# Substitutions in a minibinder against a Fictibacillus DNA ligase family protein

The target is an ATP-dependent DNA ligase family profile domain-containing protein from Fictibacillus.

Target sequence: MRFMSSIPFKPMLPSLVSEIPSSADWIYETKYDGYRCIAKWTESNVTLLSRNGQNLNSVFPEVAERLISLTPSIRSCLPLVLDGELCILKSLYKATFEPLQKRGRLKNPEKIQYFSKLTPSTYVVFDMVHIRGETITDKPLFERKEMVKIVFDHLSDHLAENDRIALVPSHKESDQLWAHIKEENGEGIIAKVSGSTYDPGARTKKWVKIKNPQKGVFFITAYEKSNGFFHVAALQEGKPVLAGLFSHGMSPKERESLILIMKKNKVTEDARFITVSPSICVELGYLEIYKHQLRHPRFVAFRFDVSWEECTWEKILSRK

Starting binder sequence: MSRRDKIKKALKKLIKKFLNSSSSNFEEIYEDLREIFKSYGPSPKEQNEFIIEFMEALAKYRQ

Backbone model:
Amino acid sequence: MRFMSSIPFKPMLPSLVSEIPSSADWIYETKYDGYRCIAKWTESNVTLLSRNGQNLNSVFPEVAERLISLTPSIRSCLPLVLDGELCILKSLYKATFEPLQKRGRLKNPEKIQYFSKLTPSTYVVFDMVHIRGETITDKPLFERKEMVKIVFDHLSDHLAENDRIALVPSHKESDQLWAHIKEENGEGIIAKVSGSTYDPGARTKKWVKIKNPQKGVFFITAYEKSNGFFHVAALQEGKPVLAGLFSHGMSPKERESLILIMKKNKVTEDARFITVSPSICVELGYLEIYKHQLRHPRFVAFRFDVSWEECTWEKILSRK
Amino acid sequence: MSRRDKIKKALKKLIKKFLNSSSSNFEEIYEDLREIFKSYGPSPKEQNEFIIEFMEALAKYRQ
């Protein structure tokens, strides 16, 4: 039976939550920042589909062509449909989105070919919804994962390190995974109910995502005495642009140290403000950036190893 | 000698330099701190610890 290429398919979507759930029912995986990608794989072709059903083959030929070349290795599993993320990986815990977005916007075939070699993407797989032409969405996740593993067992002798397709590691416990994700400034963690079925197009609570706050380095411009907030900025085309205010995330000793440093480095001081010339750098964690304004910024660390001239909006926005 | 011990030793030298100079301003010390931290690469958590210790030592010697 030939694979039905006309099957409409919308991927299952995780719900955003604030805390990692902890019970025996959950498994945990890295959340990669990329494009959700459904791969329809038959003996005759591979079709990479975006979340909205757009064909990605011509924009990411390094992935499409590599999967096609692997068809003989998995012929006994075909036709199949995989669910995953198209990424540019920095590590097992981090993908970088800006270079992927640049790739995704290319129209010129020569530029596409050039960047496919310079900054190749990887399709990281975390689920499967068809195998041997049979729909398996009614199977629990742990069974679908076993079937994904069978497919990757057929591939394993043919895959190189850092190949164009990879299996997302699953974990039964979150602590060590979360620590690695935070250390490498990864986007977040996905928790999935091991016994859950696949519900196409649904935003489900059987899959949840927890975002790791983004981090960036900013320079201090002022301390506001009345409310206890520190003002921060970064450079846009060489000019300071205010990024926001923070007061949270500091121990009493860290806060006292920063105030003392600012007093010793002040340009002016009046009843409301201590103002400094750019010099002191801090690392902040925040949920997001909107129009050069930080949402919920918190202190992470002093960054005396960073010069204020290096604190640019270009760097801060590219870390996403 | 460990990386942390090297940083502590460098910071002790900087404290002595600052205390022996009647006219050193904090901007000069700030540049010296930056060079120490760039050279040895302390983690963000370590930088918080070292800065607290440094500022406490400076406050103690100036009383």

All structures, and all effects of a substitution on binding, are computed rather than measured.

## 1. E27->Y

Binder residue E27, in helix 2, has no stable contact with the target. With E27->Y, the variant ranks about level with the starting design, which remains the reference. The tyrosine only grazes target N265 and S279, probably burying too little surface to matter, and binder Q47 loses contact with target R303.

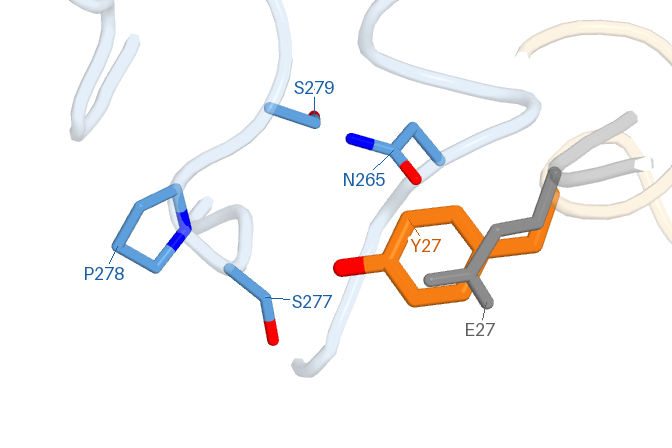
E27->Y, with the old side chain in gray, the new one in orange, and target N265, S277, P278 and S279 in blue. Dashes in these pictures mark polar contacts in a single prediction; the discussion ignores those that don't recur across predictions.

## 2. Q47->Y and M55->Y

Both substitutions lie in binder helix 3. Q47 rests against target R303 and hydrogen-bonds to D305 and the F304 backbone, while binder M55 lies on target S257, L260 and I261. This variant is a far poorer predicted binder and cannot be placed reliably on the target. Rigid rings may be too bulky for these sites, though either substitution could be responsible.

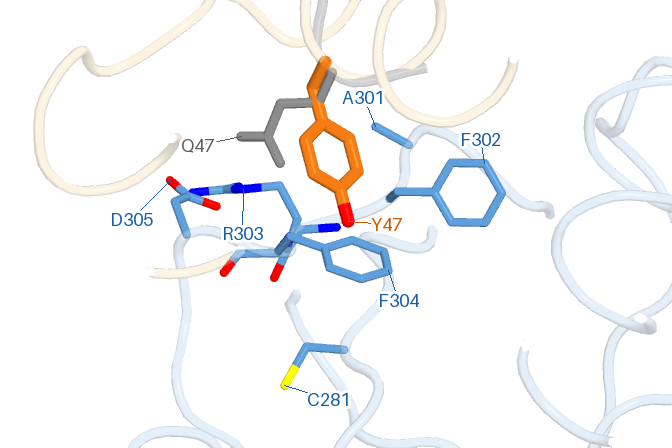
Q47->Y, overlaid on the reference pose, beside target F302, R303, F304 and D305.

## 3. P44->R

P44, in binder helix 3, lightly brushes target E283 and A301. Arginine here ranks worse than the reference. The pose becomes uncertain, leaving the cause open: a long cation may be unwelcome near target R303, or proline may help shape the binder's backbone.

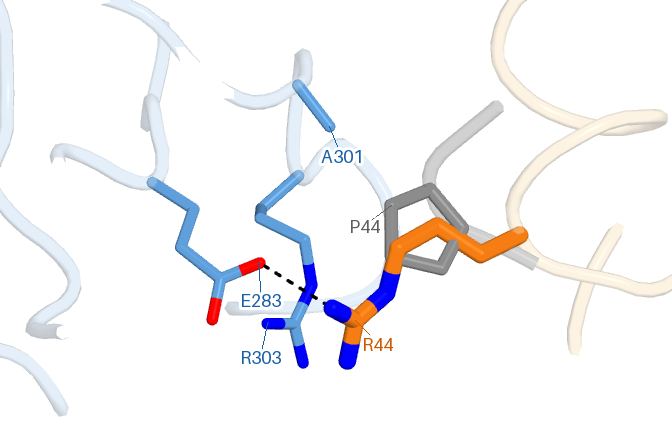
P44->R with target E283, A301 and R303.

## 4. F26->L and L33->R

The binder's loop residue F26 contacts target I261 and K264, and its L33, in helix 2, sits against target F304. Together, F26->L and L33->R rank far worse. No dependable complex emerges. Shrinking one nonpolar contact and putting a charge into another could each be costly, and their effects cannot be separated.

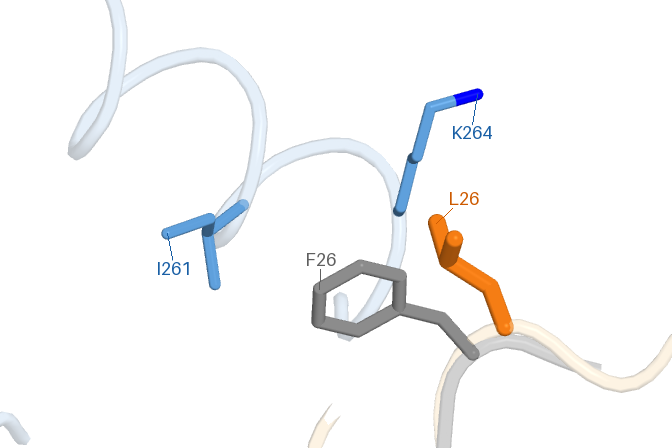
F26->L, overlaid on the reference pose, beside target I261 and K264.

## 5. R34->E

R34 extends from binder helix 2 along target F304, D305 and S307. Reversing its charge with R34->E gives a much poorer predicted binder. Its placement is unresolved, but repulsion between the new carboxylate and target D305 is a plausible cause.

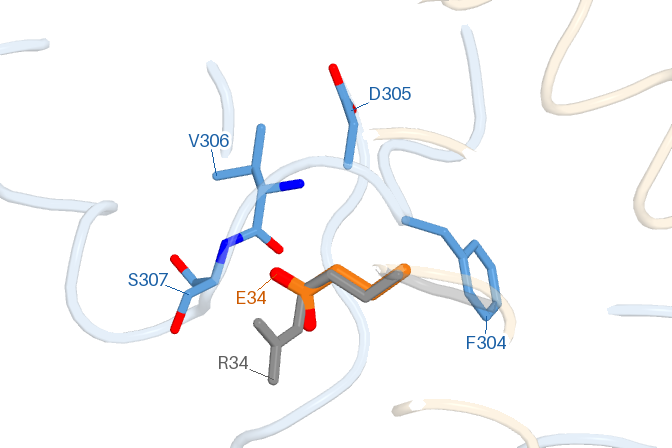
R34->E, overlaid on the reference pose, with target F304, D305, V306 and S307.

## 6. N48->F

Binder N48, in helix 3, nestles among target E254, F299, A301 and F302, hydrogen-bonding to E254 and to the backbone of V300 and F302. The N48->F variant ranks worse. It has no well-defined pose; the phenyl ring is probably too large for this site, and it cannot replace the amide's hydrogen bonds.

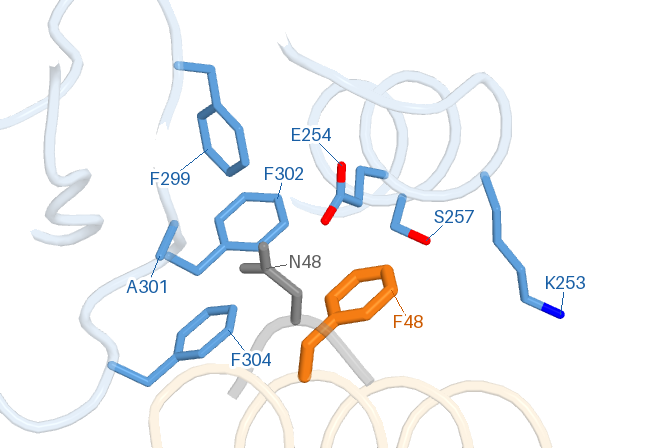
N48->F among target E254, F299, A301 and F302.

## 7. Q47->D

Q47->D alters the binder glutamine that touches target R303 and bonds to D305 and the F304 backbone. The result is a poorer predicted binder. New contacts cannot be assigned with confidence, but aspartate is shorter, lacks the amide's hydrogen-bond donor and may be repelled by target D305.

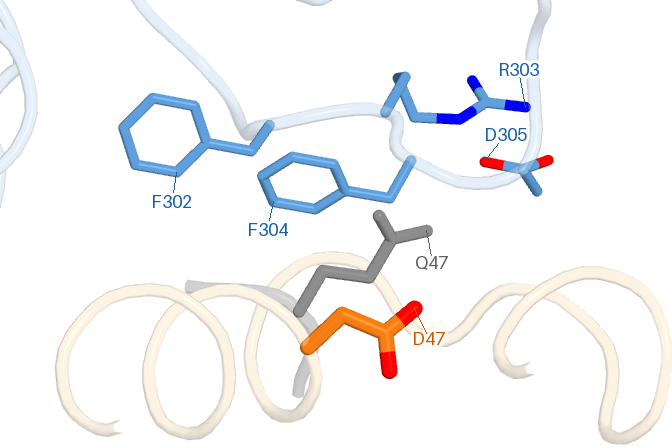
Q47->D with target F302, R303, F304 and D305.

## 8. I51->V

I51, in binder helix 3, lies against target F302 and F304. Trimming it to valine leaves the ranking essentially unchanged, and the reference keeps isoleucine. Valine still reaches both phenylalanines, which likely explains the tolerance. Binder F26 also gains a contact with target N265.

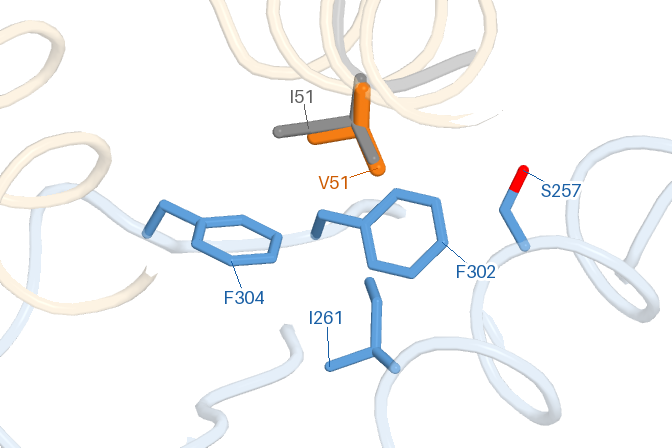
I51->V with target S257, I261, F302 and F304.

## 9. N48->Q

N48->Q adds one methylene to the binder side chain that bonds to target E254 and the backbone of V300 and F302. This variant ranks worse than the reference. No reliable pose is found. Since the amide is retained, the likely difficulty is length: the site seems to have little spare room.

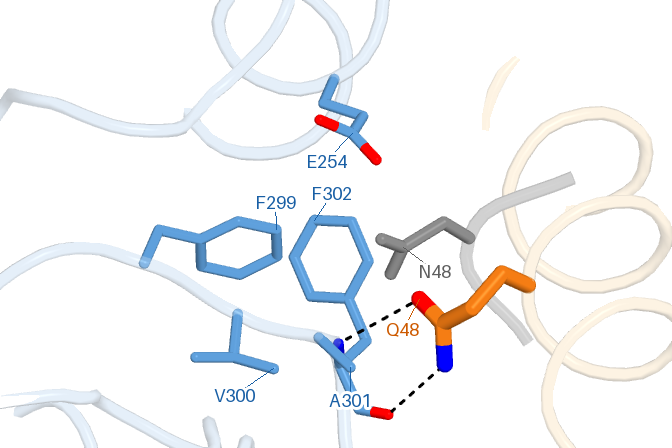
N48->Q with target E254, F299, V300, A301 and F302.

## 10. I52->L

Binder I52, in helix 3, leans on target K253 and E254. With its isomer leucine, the design ranks far worse. The modelled complex is uncertain. Moving the branch one carbon outward may create an awkward fit, but the contacts do not explain so large a loss.

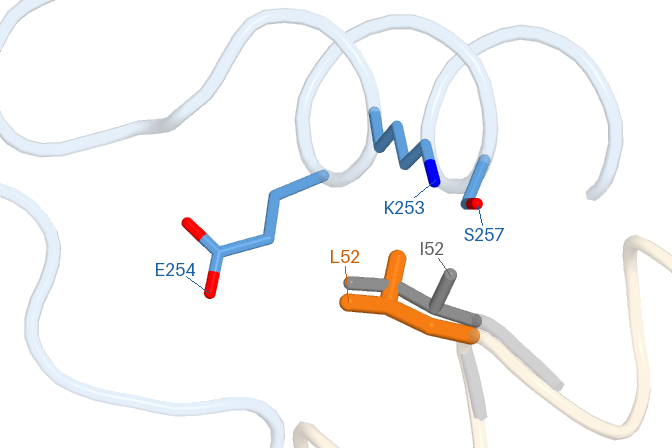
I52->L with target K253, E254 and S257.

## 11. Y30->M and P44->L

Y30, in binder helix 2, contacts target S279, I280 and F304 and hydrogen-bonds to the backbone of the first two. Binder P44 just reaches target E283 and A301. Combining Y30->M with P44->L yields a poorer predicted binder, with no settled position on the target. Loss of the aromatic ring, the proline or both may be responsible.

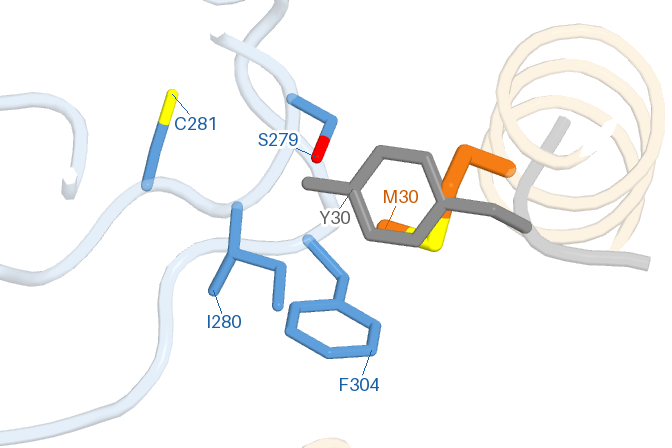
Y30->M with target S279, I280, C281 and F304.

## 12. I52->R

I52->R puts a long, flexible cation where the binder's isoleucine meets target K253 and E254. The variant ranks about the same, so the starting design is still the reference.

The arginine forms a salt bridge with target E254 and a hydrogen bond to the G249 backbone, and the binder shifts. Its F18 now engages target I261 and K264, while its F26, Y30 and R34 lose their packing against target K264, S279 and F304, respectively. The gains and losses appear to cancel.

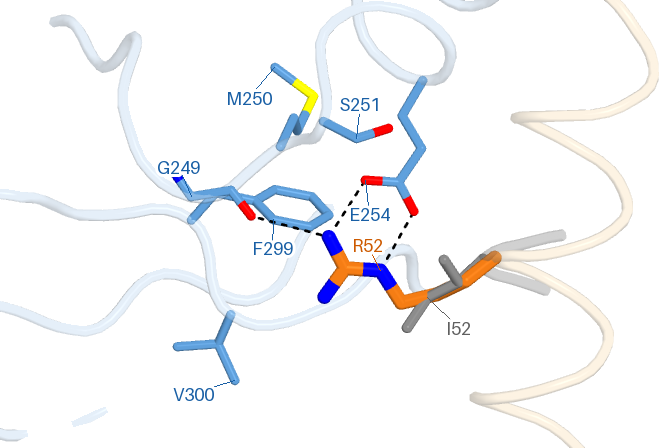
I52->R, with the old binder overlaid on the new pose, near target G249, M250, S251 and E254.

## 13. I29->T

I29, in binder helix 2, makes no lasting contact with the target. The smaller, more polar threonine ranks better, and this variant becomes the reference. T29 does not engage the target either, and binder R34 loses its contacts with target F304, D305 and S307. The contacts do not account for the gain, which may arise within the binder's own fold.

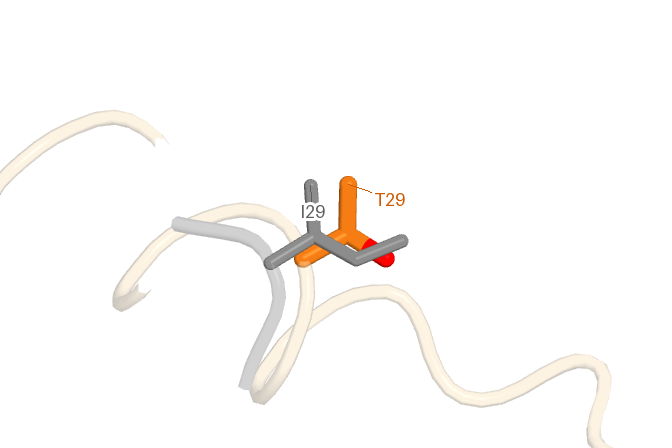
I29->T, with no target residue near enough to be drawn.

## 14. E27->Y and Y30->F

In the reference carrying T29, binder E27 skims target N265, while binder Y30 contacts target S279, I280 and F304 and bonds to the S279 backbone. With E27->Y and Y30->F, the design is a better predicted binder, and both substitutions are carried forward.

F30 gives up the hydrogen bond but keeps the ring's packing partners, Y27 has no persistent contact, and binder K38 gains a hydrogen bond to target S307. The ring therefore seems to matter more than the hydroxyl at position 30. Although E27->Y alone made no difference, that was in another background, so neither substitution can be given sole credit.

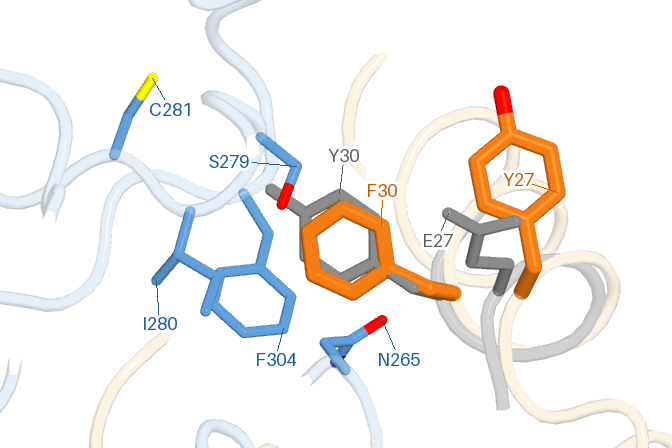
Y30->F and E27->Y with target N265, S279, I280, C281 and F304.

## 15. N48->T

Binder N48 still sits among target E254, F299, A301 and F302, with hydrogen bonds to E254 and the V300 and F302 backbone. N48->T ranks better and is adopted into the reference.

Threonine keeps the packing against target E254 and F302 and the bond to the F302 backbone, but loses the other interactions. Elsewhere, binder F26 gains contact with target I261 and bonds through its backbone to N265, binder Y27 meets target S279, and binder K38 loses its bond to target S307. Since the larger phenylalanine and glutamine both ranked worse, a compact polar residue may let the binder seat more comfortably.

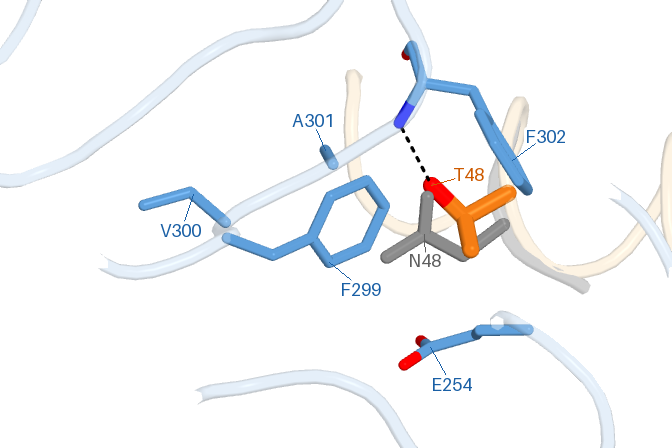
N48->T with target E254, F299, V300, A301 and F302.

## The resulting design

The best design carries E27->Y, I29->T, Y30->F and N48->T. It ranks far better than the starting design, and its interface is predicted with confidence.

Final binder sequence: MSRRDKIKKALKKLIKKFLNSSSSNFYETFEDLREIFKSYGPSPKEQTEFIIEFMEALAKYRQ

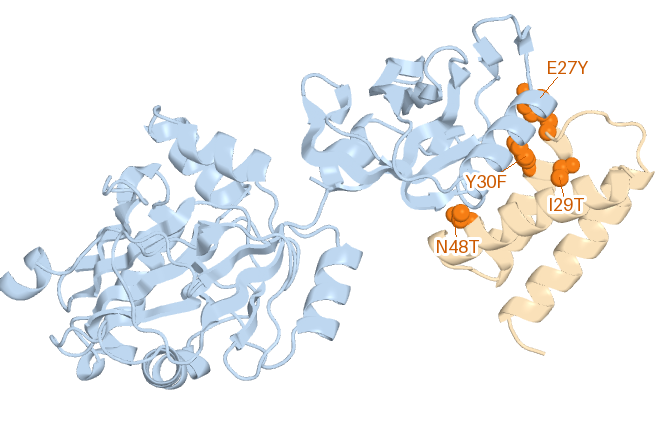
The final complex, with the target in pale blue, the binder in pale orange and the side chains that differ from the start as orange spheres.

## What the target wants from a binder

The predictions favor a nonpolar cradle around target F304, formed by binder F30, L33, F37 and I51. Position 30 does well with an aromatic ring and needs no hydroxyl, and position 51 tolerates valine. Binder F26 and M55 extend the nonpolar surface onto the target helix around I261.

Around this core, they favor a small polar residue at binder position 48, facing the target's F302 backbone, and glutamine at 47, bonding to target F304 and D305. Binder R34 and K38 place positive charge beside target D305 in the final model, although R34's contacts vary between models, and binder E56 pairs with target K253. Position 52 accepts isoleucine or, with a shifted pose, arginine. Threonine is favored at 29 despite lying outside the interface.

The predictions disfavor larger side chains at binder position 48, acidic ones at 34 or 47, arginine at 44 and leucine at 52. They also disfavor Q47->Y with M55->Y, F26->L with L33->R, and Y30->M with P44->L, each tested only as a pair.